# Side-chain swaps in a minibinder for a HIRAN domain-containing protein

Our target was a HIRAN domain-containing protein from Bacteroidota.

Target sequence: MNRTDFLKSIGLGAGGLILPAKGLISTKSVKIYDNYIRGLMHYDFNEIEDNIQAGDEVHLVREPTNIYDSFAIQVNRGDKRLGYIAAYENIVLANMMDAGVGLSAYISHKDLKRPAQEWLAIEVFAELVIPSQQLVDSVLAQHRADDVPDVYRLGEV

Starting binder: MTLKEEAKELREAVDEYEEKFDEVLRSGRQTDEDNEKLMKALAEYQRAALVLLFGEEVPEDEDPEEVFEFFAELRQ

The predicted pose of the binder on its target:
């Protein structure tokens, strides 16, 4: 399998497109970010503020062409721009997205009685590849003629 | 490296990544030092996954940014 196929297997949100190696991997959802959306006053939030609530899914969109911040990440609800991930906190998320790691984001908190910078918060999760239990079990039982002994190869015992 | 060692390294890379983010979330801040640690953990995760699935050798002593550039090239 070439590098492109490998990146598809570890970094794309469409992990269900993982080729014949599917039985070797599973995924784990890991929370990787939890903070307020920046710029809510300056974009489309006022158009949908009554229709967005905690638990709603939002979508992160990379904006690498942003001349002020090449790590910029938009936070969108449908076709409406809510704002951006905070600069200085966005570089890791941006690199994960650019590497094809599947991210999902949800509104975690809404409180319009607070200052605008605290109106709406999100949580972001990454779907990371881990070894499947099937892989672990099969490696323990493996004893192919052209391999080292499966017990010795696993380093158990 | 054996398949068990490769699987163990991938699990450890994911656990380390999760632990680093958990530390950042608990602190309530994400500093430049935190970003550097998380970027290194991301690079180690990607390297470990490549090694486990395909047996590819990826240089371990490379700068994290070089590892990210490597993967960015693959997407183009």
């Amino acid at each position: 399998m070439n590098r492109t196929d490998f990146l598809k297997s570890i970094g794309l949100g469409a992990g269900g497109l993982i080729l014949p190696a599917k039985g070797l991997i599973s995924t784990k959802s890991v929370k990787i970010y939890d903070n307020y959306i920046r710029g809510l006053m300056h974009y489309d939030f006022n158009e949908i503020e009554d229709n967005i609530q905690a638990g709603d899914e939002v979508h992160l969109v990379r904006e690498p062409t942003n001349i002020y911040d090449s790590f910029a990440i938009q936070v969108n609800r449908g076709d409406k721009r809510l704002g951006y991930i905070a600069a200085y906190e966005n570089i890791v998320l941006a690199n994960m997205m650019d590497a094809g790691v599947g991210l999902s984001a949800y509104i975690s908190h809404k409180d319009l009685k607070r200052p605008a910078q605290e109106w709406l918060a999100i949580e972001v999760f990454a779907e990371l590849v881990i070894p499947s239990q099937q892989l672990v079990d099969s490696v323990l039982a493996q004893h192919r003629a052209d391999d080292v002994p499966d017990v010795y190869r696993l380093g158990e015992v | 490296m054996t398949l068990k060692e490769e699987a163990k390294e991938l699990r450890e890379a994911v656990d380390e990544y999760e632990e680093k983010f958990d530390e950042v979330l608990r602190s309530g801040r994400q500093t430049d030092e935190d970003n550097e640690k998380l970027m290194k953990a991301l690079a180690e995760y990607q390297r470990a996954a490549l090694v486990l699935l395909f047996g590819e050798e990826v240089p371990e002593d490379e700068d994290p940014e070089e590892v990210f550039e490597f993967f960015a090239e693959l997407r183009q």

Every structure and binding outcome here was computed, and none was measured.

## p.Asn35Asp

We began in the binder's second helix, where Asn35 hydrogen-bonded to the backbone of target Tyr88. When we assessed p.Asn35Asp, the binder was predicted to underperform the running best, still our starting design. No reliable pose emerged. Aspartate adds a negative charge and lacks asparagine's hydrogen-bond donor, which this contact may have needed.

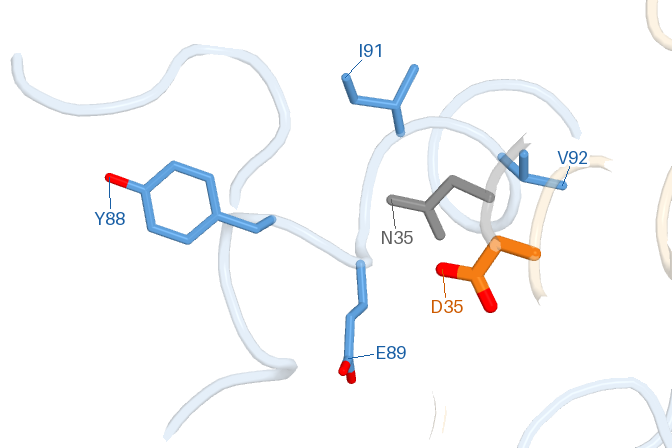
Binder p.Asn35Asp near target Tyr88 and Glu89, with the old side chain gray, the new one orange and target residues blue. Each close-up shows one of several predicted models, with close polar atoms joined by dashes; the description keeps to bonds found in a majority of the models.

## p.Gln30Leu

In a binder loop, Gln30 rested against target Glu89. The binder bearing p.Gln30Leu was expected to stick far worse than the running best. Its placement was uncertain; perhaps a small, purely oily side chain made a poor neighbor for that acid.

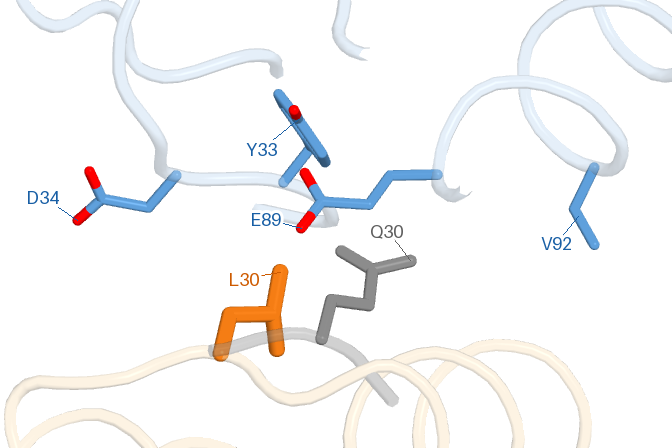
Binder p.Gln30Leu near target Tyr33 and Glu89.

## p.Met39Glu

Met39, in the binder's second helix, lay against target Val92 and Asn95. With p.Met39Glu, the modelled complex seemed more loosely bound. It had no dependable pose, plausibly because covering a charge with valine means shedding water without gaining a partner.

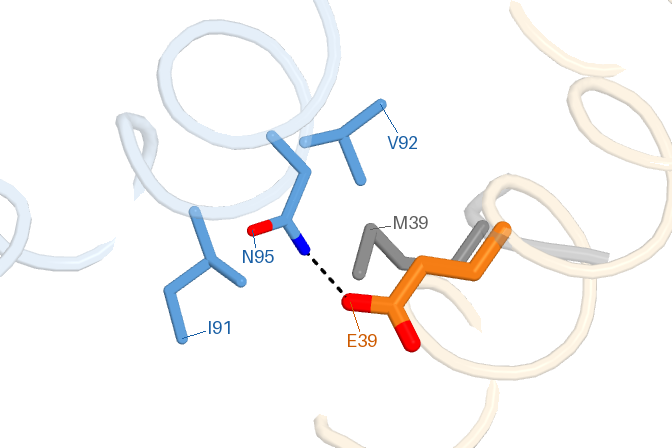
Binder p.Met39Glu near target Val92 and Asn95.

## p.Leu52Phe

Near that helix's end, binder Leu52 touched target Leu135. For the binder carrying p.Leu52Phe, the predicted association was favored over the running best. The pose shifted, and the ring kept Leu135 while reaching target Ile25 and Pro131. The larger side chain probably filled this hydrophobic patch more fully. We carried it forward.

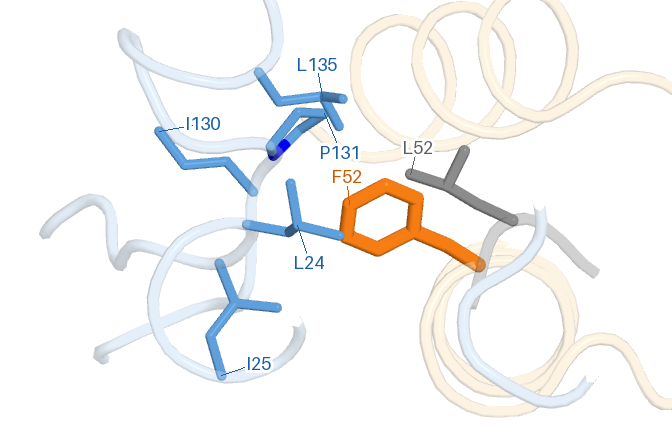
Binder p.Leu52Phe among target Ile25, Pro131 and Leu135.

## p.Gln30Trp

Back in the loop, binder Gln30 now only grazed target Glu89. In silico, p.Gln30Trp was expected to lower affinity relative to the running best. Without a trustworthy pose, we had no contacts to explain why.

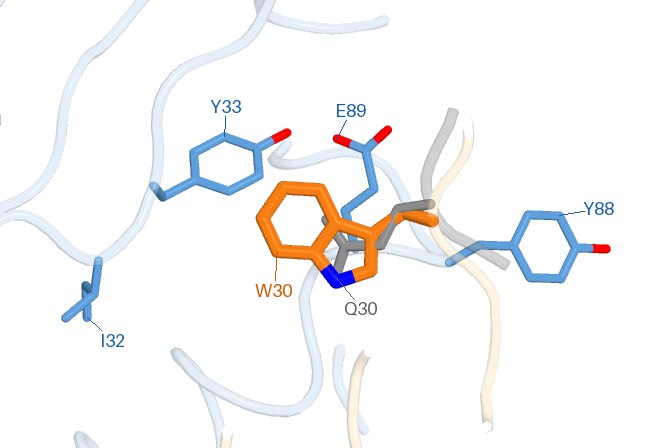
Binder p.Gln30Trp near target Tyr33 and Glu89.

## p.Phe21Asp

In the binder's first helix, Phe21 packed against Ile32 on a target strand. Compared with the running best, p.Phe21Asp produced far looser predicted binding. The variant could not be placed with confidence. Trading a broad ring for a short acid likely left that isoleucine without its hydrophobic cover.

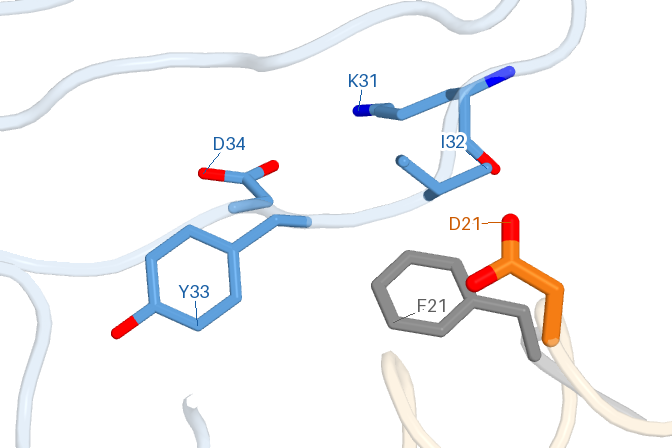
Binder p.Phe21Asp, overlaid on the earlier pose, near target Ile32 and Tyr33.

## p.Gly55Trp

Just beyond the binder's second helix, loop residue Gly55 brushed target Arg153. We assessed p.Gly55Trp, and the binder was predicted to fall far short of the running best. No convincing pose appeared. Glycine allows backbone turns that other residues resist, so tryptophan may have strained the loop or simply lacked room.

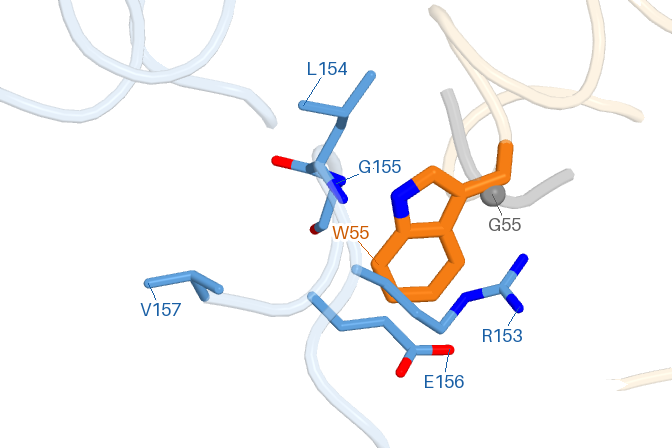
Binder p.Gly55Trp, overlaid on the earlier pose, near target Arg153 and Leu154.

## p.Gln30Trp + p.Leu53Ala

Here two swaps came together. Binder Gln30 skimmed target Glu89, while Leu53, in the binder's second helix, contacted target Ile25 and Leu154. The binder bearing both was predicted to stick far better than the running best, and we kept the pair.

In a shifted pose, Trp30 lay against target Tyr33 and Glu89, and Ala53 met target Phe6. Binder Asp32 also gained packing and a hydrogen bond with target Tyr88. Remember that p.Gln30Trp alone had lost ground on this same background. Perhaps trimming Leu53 let the binder settle where the tryptophan could fit. But we never saw p.Leu53Ala alone, so we could not tell whether the tryptophan helped.

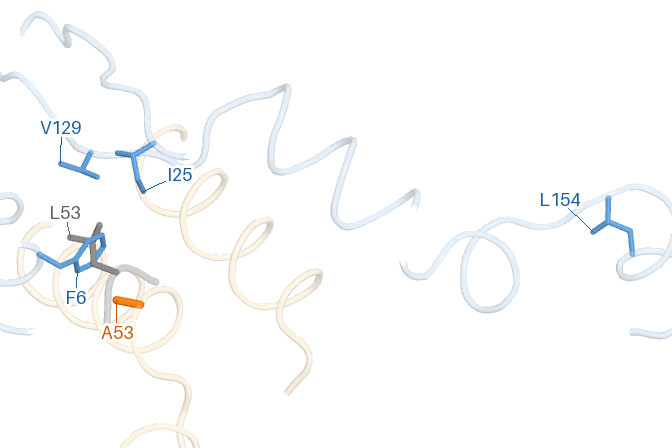
Binder p.Leu53Ala near target Phe6, Ile25 and Leu154.

## p.Glu18Met

Glu18, in the binder's first helix, formed a salt bridge with target Lys28 and leaned on target Val30. With p.Glu18Met, the modelled complex seemed far more loosely bound than the running best. The pose was unresolved. Methionine might still cover valine, but it cannot pair with lysine's charge, and that was the likely cost.

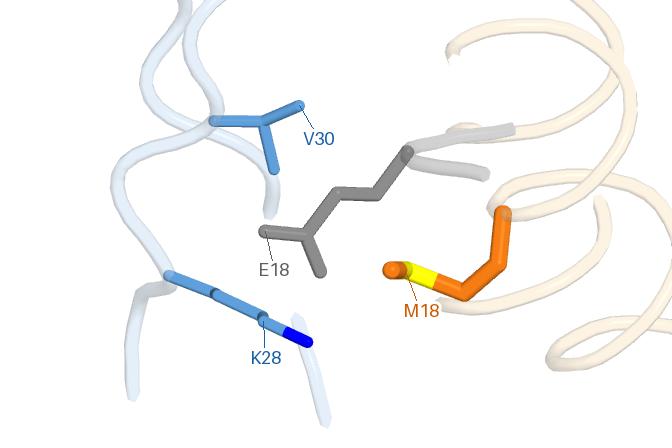
Binder p.Glu18Met, overlaid on the earlier pose, near target Lys28 and Val30.

## p.Asn35Ser

Binder Asn35 still bonded to the backbone of target Tyr88 and now touched target Val92 too. For the binder carrying p.Asn35Ser, the computed association was strongly disfavored relative to the running best, with no reliable pose. Serine can donate a hydrogen bond, but it is shorter. Taken with the aspartate result, this suggested that both the amide's reach and its chemistry mattered.

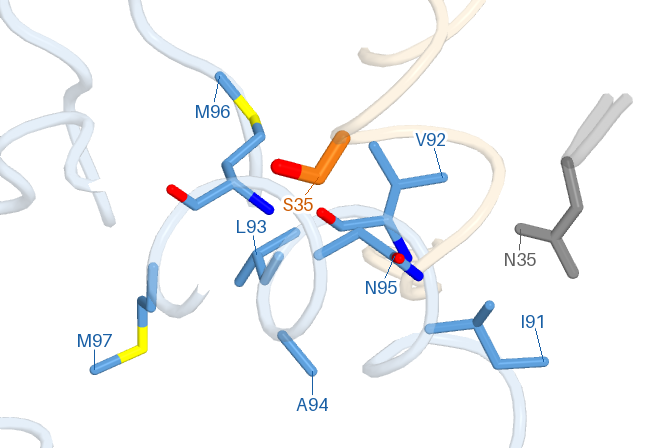
Binder p.Asn35Ser, overlaid on the earlier pose, near target Ile91 and Val92.

## p.Val14Ala

In the binder's first helix, Val14 nestled against Leu128 and Ile130 on a target strand. In silico, p.Val14Ala was expected to lower affinity sharply from the running best. The binder adopted a different pose, with alanine touching only Ile130. Valine's branches had probably been needed to span both residues.

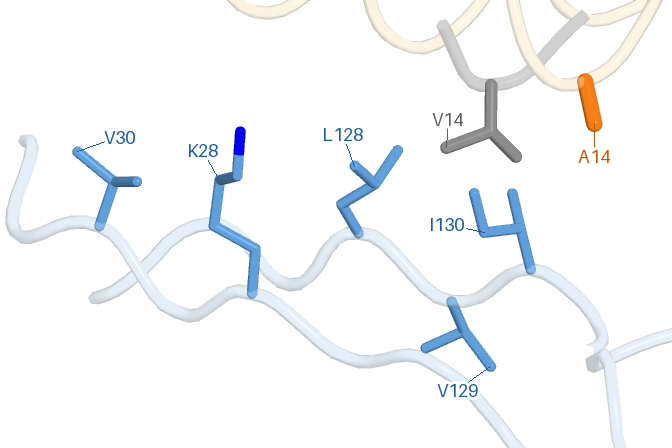
Binder p.Val14Ala near target Leu128 and Ile130.

## p.Glu18Leu + p.Leu50Gln

Binder Glu18 paired with target Lys28 and touched Val30, while Leu50, in the binder's second helix, contacted target Leu7 and Leu12. Compared with the running best, p.Glu18Leu + p.Leu50Gln produced far looser predicted binding and no credible pose. One swap removed the salt bridge's acid, as methionine had; the other put a polar group among leucines. Either or both could have been responsible.

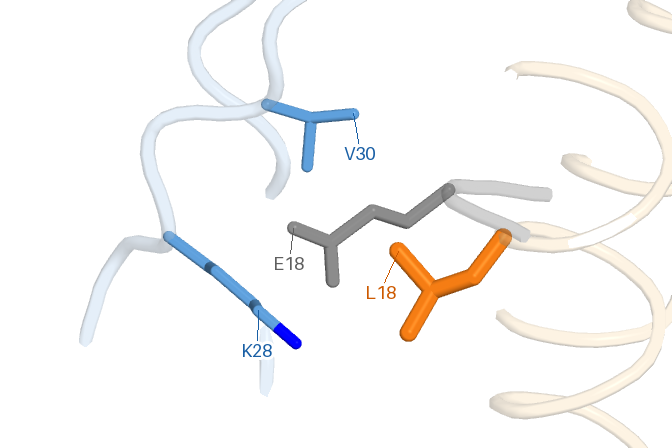
Binder p.Glu18Leu, overlaid on the earlier pose, near target Lys28 and Val30.

## p.Leu25Phe + p.Tyr45Arg

Leu25, in the binder's first helix, touched target Lys31 and Tyr33. Tyr45, in its second, lay on target Leu128 and hydrogen-bonded to the backbone of target Val129. Assessed with both swaps, the binder was predicted to underperform the running best by a wide margin. Its position was uncertain. Arginine may have suited the hydrophobic strand poorly, or phenylalanine may have crowded its neighbors; we could not separate the two.

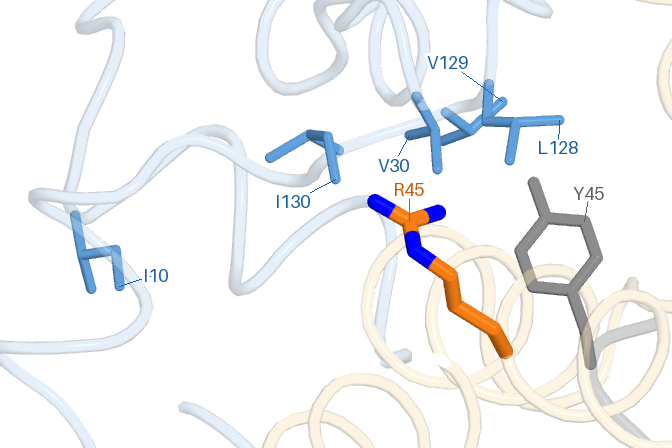
Binder p.Tyr45Arg near target Leu128 and Val129.

## p.Val14His

We returned to binder Val14 and its target partners, Leu128 and Ile130. The binder bearing p.Val14His was expected to stick far worse than the running best. We obtained no dependable pose. Histidine offers more bulk than alanine, but its flat, polar ring probably matched these aliphatic side chains poorly.

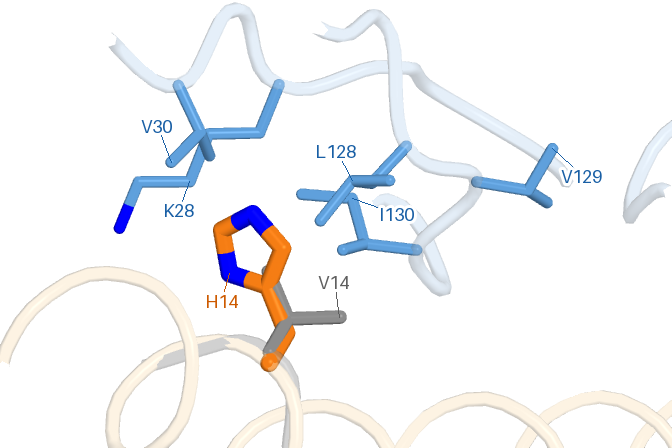
Binder p.Val14His near target Leu128 and Ile130.

## p.Leu42Phe

Midway along the binder's second helix, Leu42 contacted Met96 on a target helix. With p.Leu42Phe, the modelled complex seemed more tightly bound, and this became the running best. The pose shifted, and the ring reached target Ala99 and Val101 as well as Met96. That wider hydrophobic coverage apparently outweighed a lost contact between binder Phe54 and target Leu7.

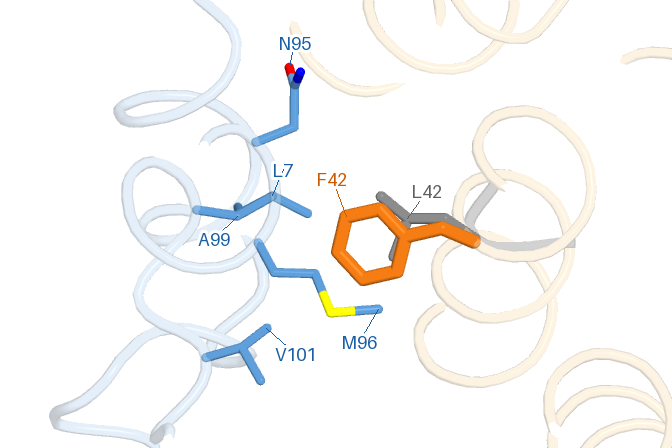
Binder p.Leu42Phe among target Met96, Ala99 and Val101.

## p.Val14Asp

Binder Val14 still sat against target Leu128 and Ile130. For the binder carrying p.Val14Asp, the predicted association was heavily disfavored relative to the running best. No trustworthy pose emerged, likely because a charge is costly to bury here. Together, alanine, histidine and aspartate suggested a site that needed both hydrophobic character and sufficient size.

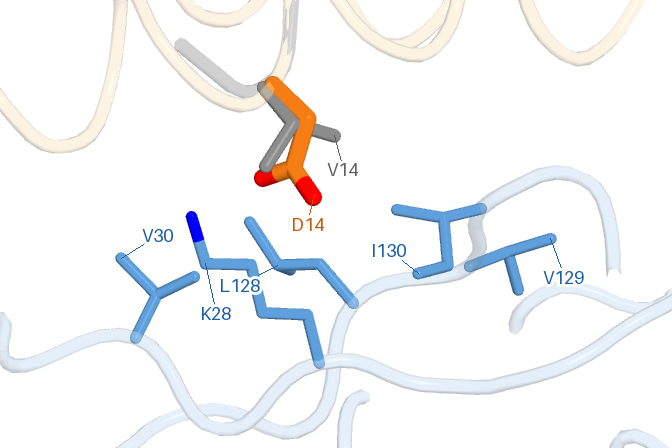
Binder p.Val14Asp, overlaid on the earlier pose, near target Leu128 and Ile130.

## p.Phe54Tyr

Phe54, ending the binder's second helix, now had no steady target partner. In silico, p.Phe54Tyr was expected to leave affinity about level with the running best. The pose shifted and tyrosine hydrogen-bonded to the backbone of target Ile18, but that bond may merely have replaced one to water. We retained phenylalanine.

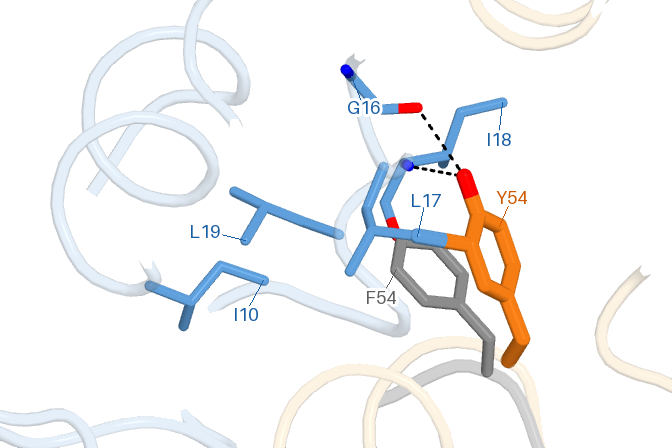
Binder p.Phe54Tyr near target Leu17 and Ile18.

## p.Gln30Trp + p.Leu42Phe + p.Leu52Phe + p.Leu53Ala

The best design overall carried these swaps. It was predicted to bind far better than the starting design, with a confidently modelled interface.

Final binder: MTLKEEAKELREAVDEYEEKFDEVLRSGRWTDEDNEKLMKAFAEYQRAALVFAFGEEVPEDEDPEEVFEFFAELRQ

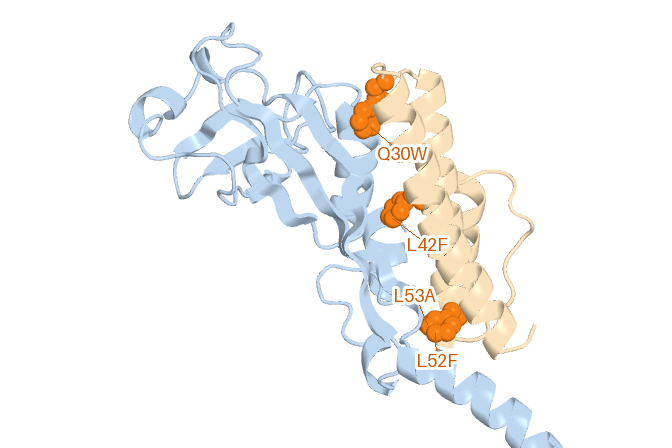
The whole final complex, with the target pale blue, the binder pale orange and side chains that differ from the start as orange spheres.

So what did this target want? The predictions favored well-fitted hydrophobic side chains from both binder helices. Along the target's strands, binder Val14 covered Leu128 and Ile130, and binder Phe21 covered Lys31, Ile32 and Tyr33. Binder Met39 lay on target Val92 and Asn95. Larger rings were favored at binder position 42, against target Met96, Ala99 and Val101, and at position 52, against target Pro131 and Leu135.

Among polar contacts, the predictions favored an acid at binder position 18 for target Lys28, and asparagine at 35 for the backbone of target Tyr88. Binder Tyr45 bonded to the backbone of target Val129, though it was never swapped alone. Tryptophan at binder position 30 was favored only alongside the small alanine at 53.

What the predictions discouraged was placing acids at binder positions 14, 21 or 39, shrinking Val14 or making it polar, giving up the Glu18 salt bridge or the Asn35 amide, and loading Gly55 with bulk. And an extra hydrogen bond, as at binder position 54, did not by itself promise tighter predicted binding.